# Two Helices on a Small Domain: Contacts Around an Arginine and a Nonpolar Strand

## The site and the starting design

R25 is the most distinctive residue of this site: a positive charge at the edge of a largely nonpolar patch, where a binder can answer it with a charge of its own. It belongs to a DUF952 domain-containing protein from Xanthomonadales, the target throughout. Around it, the target offers helical residues A18, T19, W21, A22 and E23, the loop residues L26 and N62, and strand residues including L63, L64, A104, I106 and L108.

Target sequence: MITSSGPRPAHIFHFADATQWAEQRLCGEYAPPGWEREGFIHCATAEQIPGVAQRHLQGRTNLLRLTLAAADLGDCLRYDWSEASGDWYPHVYSPIPVSAVCAAEIFLPEQGSVA

The binder is a 74-residue minibinder that meets this surface with its first and third helices.

Starting design: SELSEKWMSILQILSKEDVTEKDIKEAEKGFEELVKLIIKQNKDPKKAKKLYEAHKSVFEDFKEQAKEKIKARQ

Here is the predicted structure of the unmutated complex.
């Protein structure tokens, strides 16, 4: 079987509202509001971050980039094809356990980087 | 919102690559003001306490990261 993606990275990234992250962290897991409508949480590989920031994050404030350990997401982590982007994107099919979050860093979408 | 803006400003101070001990003290003062906003905006004491604890937890993590940056410069 041939895929368009390379080896699956050990870490993937999710962009969370800093206030919602603070509120949900004490409950032991995190999911953005309304994630149930799609049934999964959007993530990105490191290489995909500039494109995600340009297409989806411009103008957003109060963002943290959460670094997730892929091994801690198990069968809930799947790579799905995006017709719009022509690439495979990591999606998490459950709330993200806080134990899977290795780091939380301010993200500045206009710069495409952490602070 | 006023709460979100204050919260982000605190985290931005602590996230500076050239963060200093003075910056940490400034962020601590900012966090005291954030707590006042949490209480003002959340009259239910149980909700206010949960919000304080959540923000405090993240604040302490960012402070530790800032201290590590200062230590690494020595």
């Amino acid at each position: 079987m041939i895929t368009s993606s390379g080896p699956r990275p050990a870490h993937i990234f999710h962009f969370a509202d800093a206030t919602q992250w603070a509120e949900q962290r004490l409950c032991g897991e995190y999911a953005p509001p309304g994630w149930e409508r799609e049934g999964f949480i959007h993530c990105a590989t490191a290489e995909q971050i500039p494109g995600v920031a340009q297409r989806h994050l411009q103008g957003r404030t109060n963002l943290l980039r959460l670094t997730l350990a892929a091994a801690d997401l198990g069968d809930c982590l799947r790579y799905d094809w995006s017709e719009a982007s022509g690439d495979w994107y990591p999606h998490v099919y459950s709330p993200i356990p806080v134990s899977a979050v290795c780091a939380a860093e301010i993200f500045l979408p206009e710069q495409g980087s952490v602070a | 919102s006023e709460l979100s803006e204050k919260w982000m400003s605190i985290l931005q101070i602590l996230s500076k690559e050239d963060v200093t001990e003075k910056d940490i003290k400034e962020a601590e003062k900012g966090f005291e003001e954030l707590v006042k906003l949490i209480i003002k905006q959340n009259k239910d004491p149980k909700k206010a306490k949960k919000l304080y604890e959540a923000h405090k937890s993240v604040f302490e993590d960012f402070k530790e990261q800032a201290k590590e940056k200062i230590k690494a410069r020595q």

In the starting design, helix 1 places W7 against A18, M8 against N62 and I106, and L11 and Q12 against I106. Helix 3 sets L51 beside E23, A54 against A22 and L26, and H55 and V58 against A22. S57 hydrogen-bonds to R25, partly through its backbone, and D61 forms a salt bridge with the same arginine.

Every structure and every verdict on binding below comes from computational prediction; nothing here has been measured.

## Helix 3 along A22, R25 and A104

Trial 1 combines two swaps on helix 3, H55->F + K67->E. H55 rests on the target's A22, while K67 has no lasting contact with the target. H55->F + K67->E vs. the running best, here the starting design, on predicted binding: a large advantage to the variant. F55 now reaches T19 and E23 as well as A22. Elsewhere, S4 gains a hydrogen bond to T19, and V58 meets W21. A larger, less polar ring probably suits this spot, though the trial alone cannot divide the credit. E67 still touches nothing consistently. Both swaps carry forward.

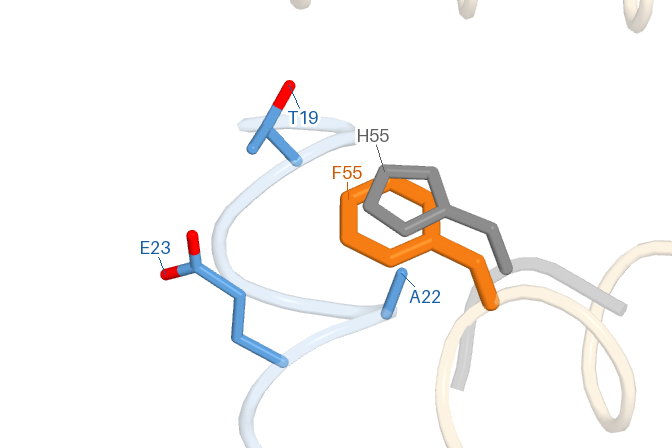
Close-up of H55->F with target residues T19, A22 and E23; old side chain gray, new one orange, target residues blue. Only one of the repeated predictions is pictured each time, with dashes for its possible hydrogen bonds; the text counts only contacts that most of the models share.

Trial 2 tests F62->I on helix 3. F62 only grazes the target's L64 and A104. Standing of F62->I against the running best: it is predicted to underperform it by a wide margin. The model finds no placement of the variant it can trust, so I62 has no contacts to report. Isoleucine lacks the aromatic ring, which may matter here, but such light contacts do not explain so large a drop. F62 stays.

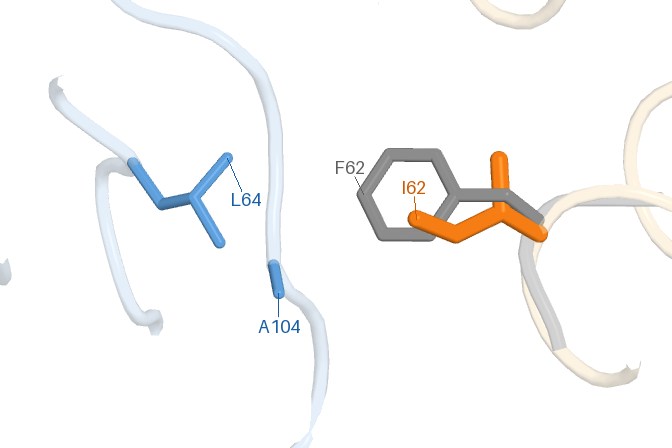
Close-up of F62->I, the variant laid onto the earlier design's pose, with target residues L64 and A104.

Trial 3 pairs L51->F + D61->N, both on helix 3. L51 lies against the target's E23, and D61 holds the salt bridge with R25. The computed effect of L51->F + D61->N on binding is strongly negative. F51 shifts its contact to L26, where K50 also settles, but N61 touches nothing consistently. W7 loses T19, and V58 loses W21. Asparagine carries no charge to pair with R25, a likely part of the loss, though the two swaps cannot be separated here. The running best is unchanged.

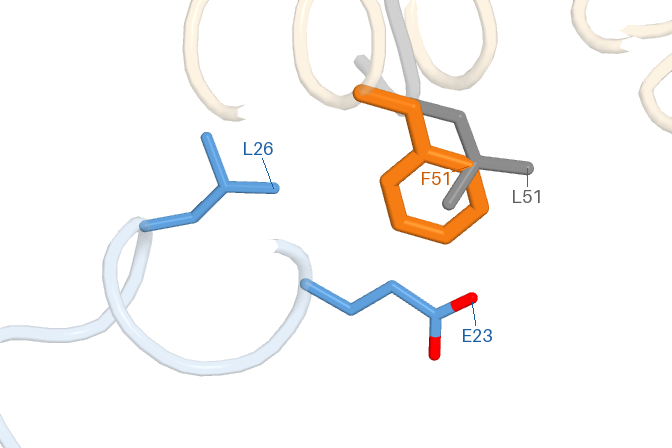
Close-up of L51->F with target residues E23 and L26.

## Helix 1 over the strand residues

Trial 4 makes one swap on helix 1, M8->F. M8 sits against N62 and I106 of the target. The M8->F variant is predicted to engage the target much more strongly than the running best does. F8 keeps both contacts and adds L63 and L108. The likely reason is that a bulky aromatic side chain covers more of this nonpolar surface. M8->F joins the running best.

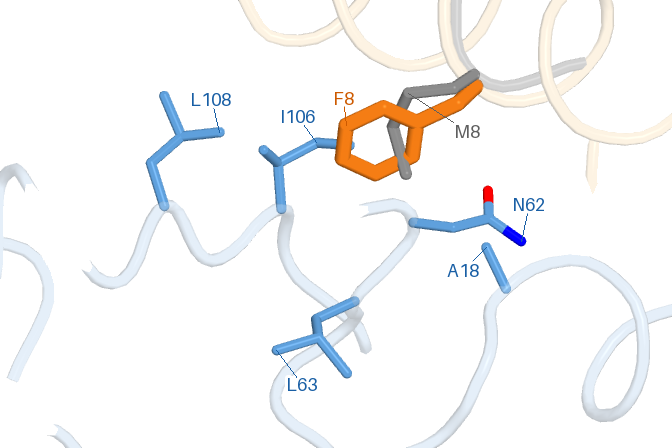
Close-up of M8->F with target residues A18, N62, L63, I106 and L108.

## Helix 3 from position 50 to position 61

Trial 5 turns to the small residue at position 54 of helix 3, with A54->Y. A54 rests on the target's L26. With A54->Y in place, the binder plausibly binds the target much worse, according to the prediction. Y54 itself makes more contacts, meeting E23, L26 and C27, yet F8 on the other helix loses L63 and L108. Tyrosine's bulk may hold helix 3 too far out for F8 to keep its place. The swap is dropped.

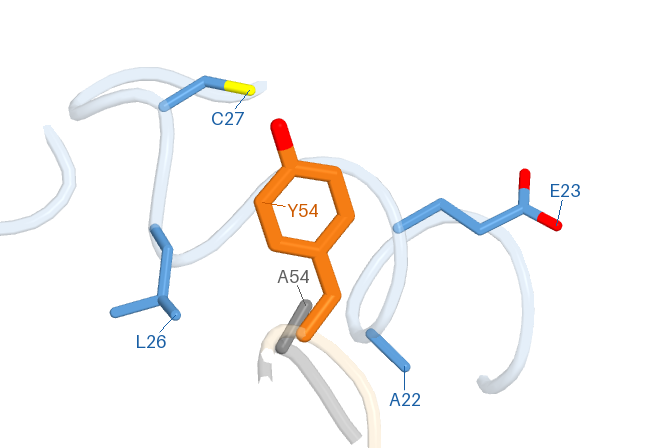
Close-up of A54->Y with target residues A22, E23, L26 and C27.

Trial 6 changes the binder's charged residue near R25, with D61->R. D61 forms a salt bridge with that arginine. The modelled interaction made by the D61->R variant loses a great deal of strength against the running best. R61 sets a second positive charge close to R25, and V58 loses W21. Repulsion between like charges is the probable cause. D61 remains.

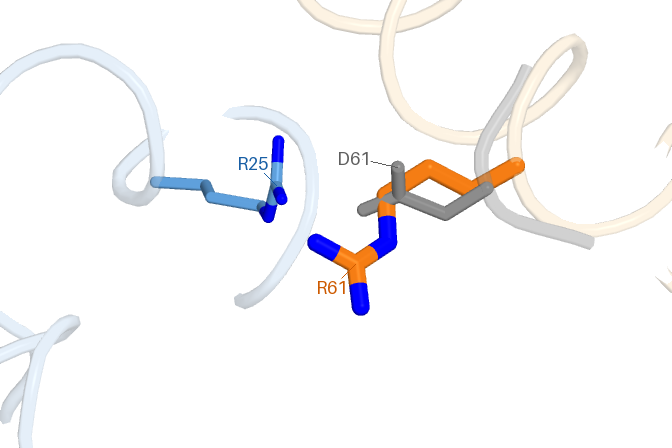
Close-up of D61->R with target residue R25.

Trial 7 reverses a charge at position 50 of helix 3, with K50->E. K50 makes no lasting contact with the target. K50->E vs. the running best on predicted binding: about a tie. E50 makes no lasting contact either, so there is little for the change of charge to act on. The running best keeps K50.

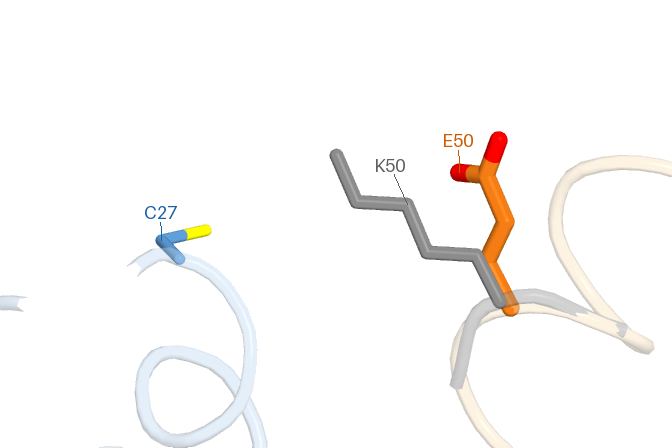
Close-up of K50->E with target residue C27.

## Around I106, with both helices in play

Trial 8 joins a swap on each helix, L11->F + D61->K. L11 sits against the target's I106, and D61 is bridged to R25. Standing of L11->F + D61->K against the running best: it is expected to underperform it by a wide margin. The variant has no reliable placement, so neither new side chain can be assigned a contact. Lysine would bring a positive charge towards R25, a plausible part of the trouble, but what L11->F contributes is unresolved. Neither swap is kept.

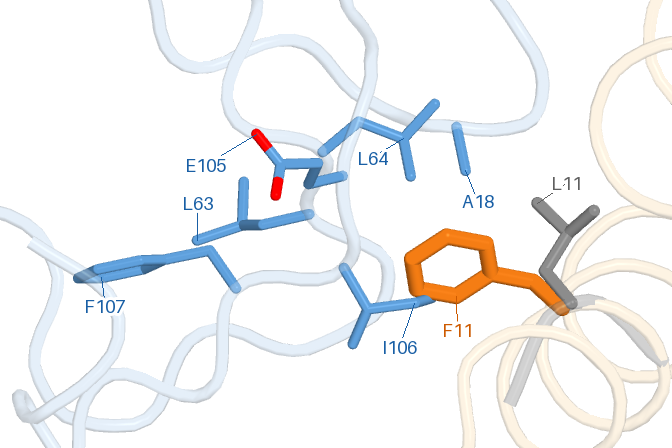
Close-up of L11->F, the variant laid onto the earlier design's pose, with target residues A18, L63, L64, E105, I106 and F107.

Trial 9 takes position 11 on its own, with L11->A. L11 is the helix 1 leucine resting on I106. The predicted effect of L11->A on binding is strongly negative. Again the model commits to no placement. Alanine is nonpolar but much smaller, and probably leaves I106 poorly covered. L11 stays.

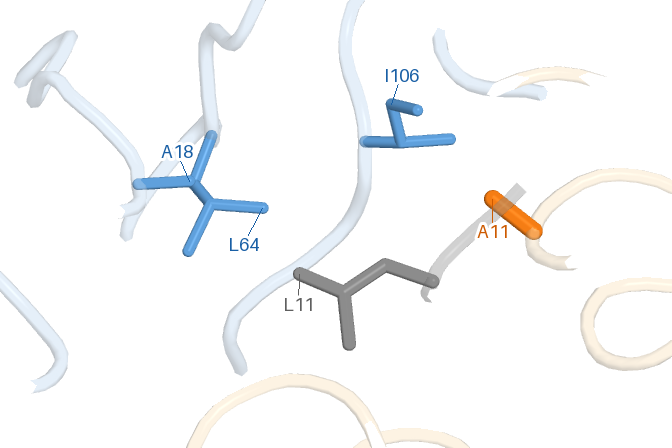
Close-up of L11->A with target residues A18, L64 and I106.

Trial 10 revisits position 62 on helix 3, with F62->V. F62 touches L64 and A104 lightly. The F62->V variant is predicted to engage the target much less strongly than the running best does. No dependable placement emerges, as with isoleucine at this position. Valine, too, is smaller than phenylalanine and has no ring, which may be what counts, although the light contacts alone would not suggest so large an effect. F62 stays.

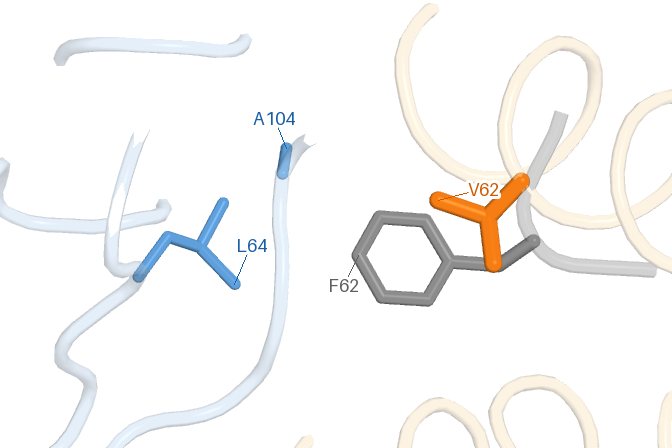
Close-up of F62->V with target residues L64 and A104.

Trial 11 moves to helix 1, with S15->R. S15 is a small side chain lying against the target's I106. With S15->R in place, the binder plausibly binds the target much worse, as the model has it. The placement is once more unreliable. A long, charged side chain is probably a poor neighbor for nonpolar I106. S15 stays.

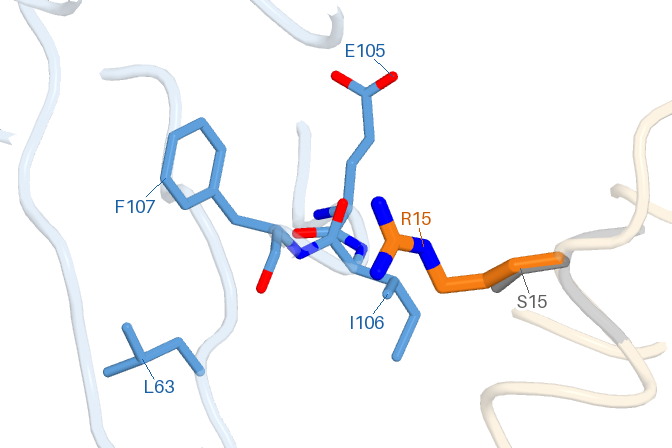
Close-up of S15->R, the variant laid onto the earlier design's pose, with target residues L63, E105, I106 and F107.

## The aromatic pair over A18, T19 and A22

Trial 12 replaces the helix 1 tryptophan, with W7->I. W7 lies against A18, T19 and A22, and its side chain hydrogen-bonds to the backbone of A18. The computed interaction made by the W7->I variant loses a great deal of strength against the running best. I7 just brushes T19. A54 trades L26 for A22, F55 loses E23, and V58 loses W21, while S57 gains a hydrogen bond to R25. Isoleucine is smaller and its side chain cannot hydrogen-bond, which likely accounts for much of the loss. W7 stays.

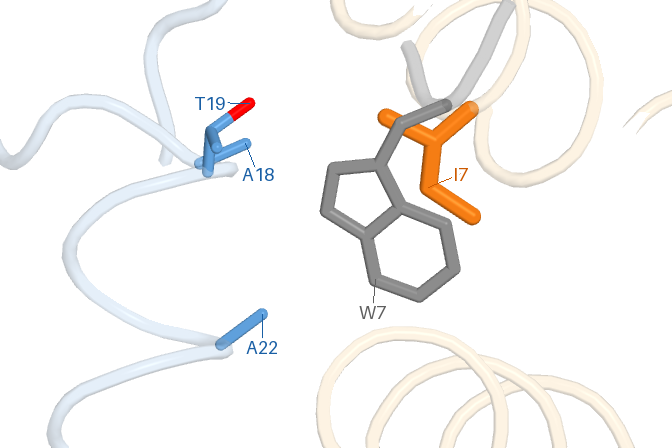
Close-up of W7->I with target residues A18, T19 and A22.

Trial 13 puts histidine back at position 55 of helix 3, with F55->H. F55 covers T19, A22 and E23. F55->H vs. the running best on predicted binding: a large advantage to the running best. H55 keeps only A22, and V58 loses R25, though S57 gains a hydrogen bond to that arginine. With E67 present on both sides of the comparison, this trial isolates position 55 and supports the larger, less polar ring there. F55 stays.

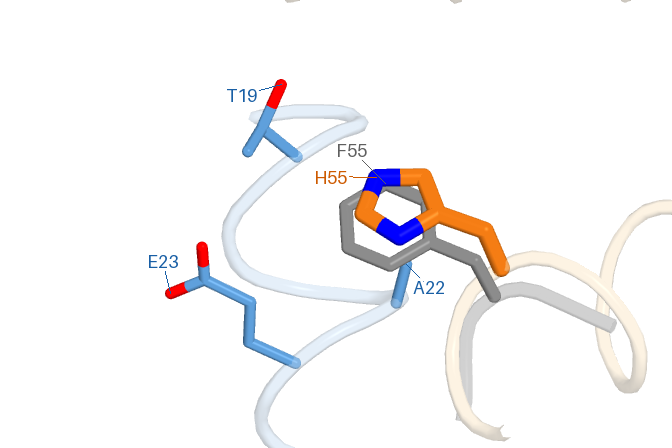
Close-up of F55->H with target residues T19, A22 and E23.

## The far end of helix 1

Trial 14 pairs Q12->E + S15->G on helix 1. Q12 and S15 both lie against the target's I106. Standing of Q12->E + S15->G against the running best: it is predicted to underperform it by a wide margin. E12 has no lasting contact, and G15 only skims I106. F8 gives up L63 and I106 for T61, and V58 loses R25; F62 reaching I106 and S57 hydrogen-bonding to R25 do not make up for it. A negative charge and a missing side chain both seem ill suited to covering I106, but their shares cannot be told apart. The running best stands.

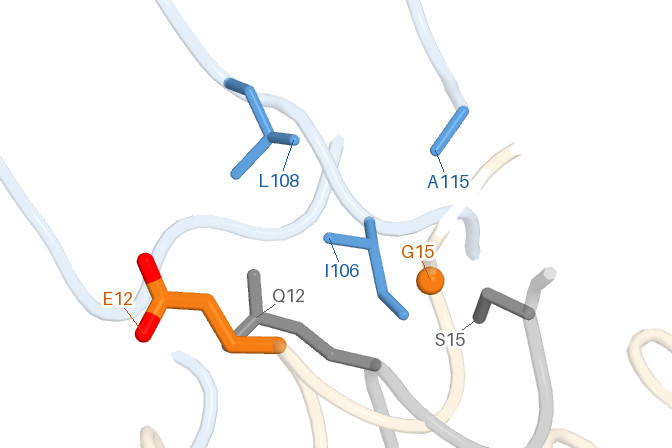
Close-up of Q12->E + S15->G with target residues I106, L108 and A115.

## Helix 3 facing E23 and L26

Trial 15 returns to position 54, with A54->G. A54 rests on L26. The predicted effect of A54->G on binding is positive, a plain gain rather than a large one. G54 has only faint contact with A22, R25 and L26, and F55 loses E23. The contacts therefore do not explain the gain; less bulk between helix 3 and the target may help. A54->G is carried forward.

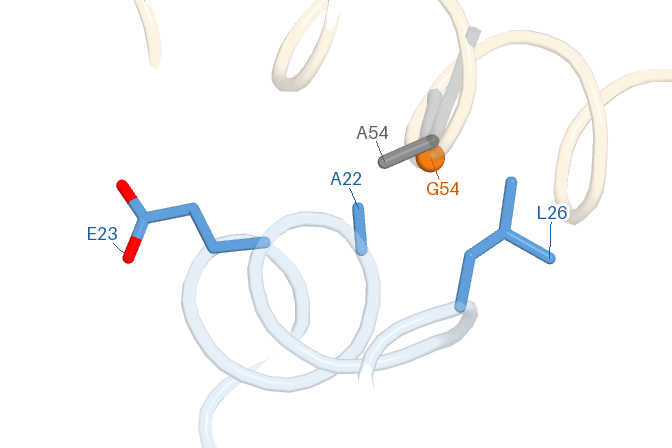
Close-up of A54->G with target residues A22, E23 and L26.

Trial 16 changes L51 on helix 3, with L51->R. L51 lies against the target's E23. The L51->R variant is predicted to engage the target about as strongly as the running best does. R51 keeps the contact and adds a salt bridge with E23. The cost of drawing charges out of water may offset what the bridge offers. The running best keeps L51.

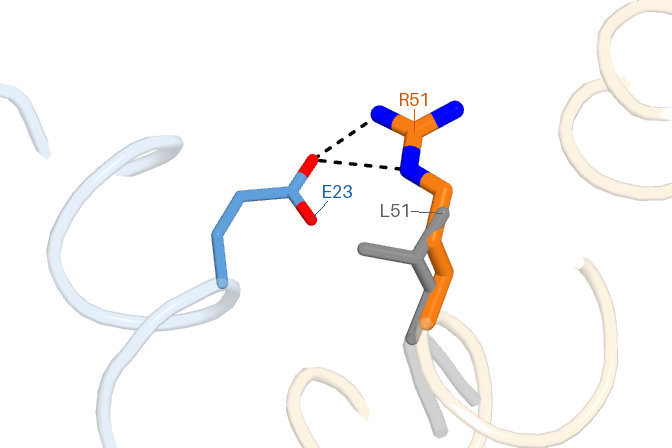
Close-up of L51->R with target residue E23.

## Positions 11 and 62 together

Trial 17 trims both helices at once, with L11->A + F62->A. L11 rests on I106, and F62 on A104. With L11->A + F62->A in place, the binder plausibly binds the target much worse, by the model's estimate. No trustworthy placement results. Both swaps remove nonpolar bulk, a likely cause; the pair does not show how much each contributes. Neither is kept.

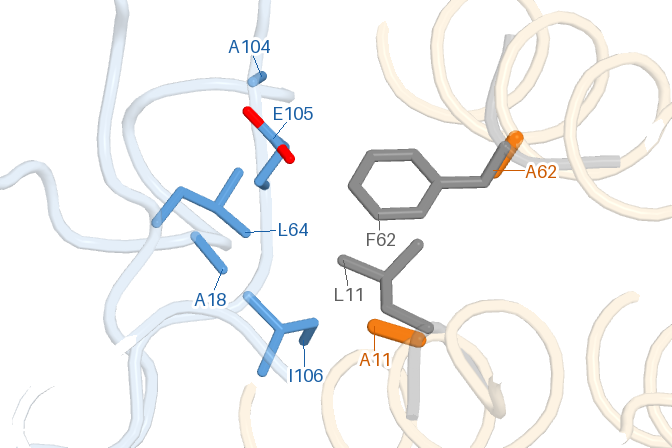
Close-up of L11->A + F62->A, the variant laid onto the earlier design's pose, with target residues A18, L64, A104, E105 and I106.

## The final design

The overall best is the design from trial 15, which carries H55->F, K67->E, M8->F and A54->G. It is predicted to bind far better than the starting design, and its modelled interface is confident. W7, F8, L11 and Q12 line helix 1; L51, F55, S57, V58, D61 and F62 line helix 3. S4 adds its hydrogen bond to T19.

Final design: SELSEKWFSILQILSKEDVTEKDIKEAEKGFEELVKLIIKQNKDPKKAKKLYEGFKSVFEDFKEQAEEKIKARQ

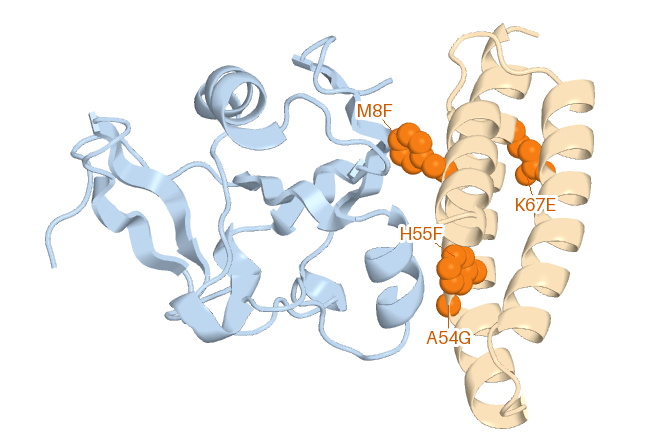
The whole final complex, target pale blue and binder pale orange, with the side chains that differ from the start as orange spheres.

## What this target wants from a binder

The predictions favor a broad nonpolar interface with one well-placed negative charge. On helix 1, they favor tryptophan at position 7, where it covers A18, T19 and A22 and hydrogen-bonds to the backbone of A18, and phenylalanine at position 8, over N62, L63, I106 and L108. Leucine at 11 is preferred to alanine; phenylalanine there was tried only alongside a swap at 61, so its own merit is open. Close to I106, arginine at 15 is disfavored, and glutamate at 12 with glycine at 15 fails as a pair.

On helix 3, phenylalanine is favored over histidine at 55, and over isoleucine or valine at 62, although the contacts at 62 only partly show why. Position 54 favors little bulk: glycine over alanine, and alanine over tyrosine. Position 61 calls for a negative charge facing R25. Arginine there is clearly disfavored, while asparagine and lysine fail only in company with other swaps.

Some positions are more forgiving. At 51, leucine and arginine come out about even beside E23, and at 50 the sign of the charge hardly matters. The share of K67->E in the first gain remains untested. The broader lesson is that added contacts are not enough: tyrosine at 54 gains its own but costs F8 two, and the predictions favor side chains that let both helices stay close.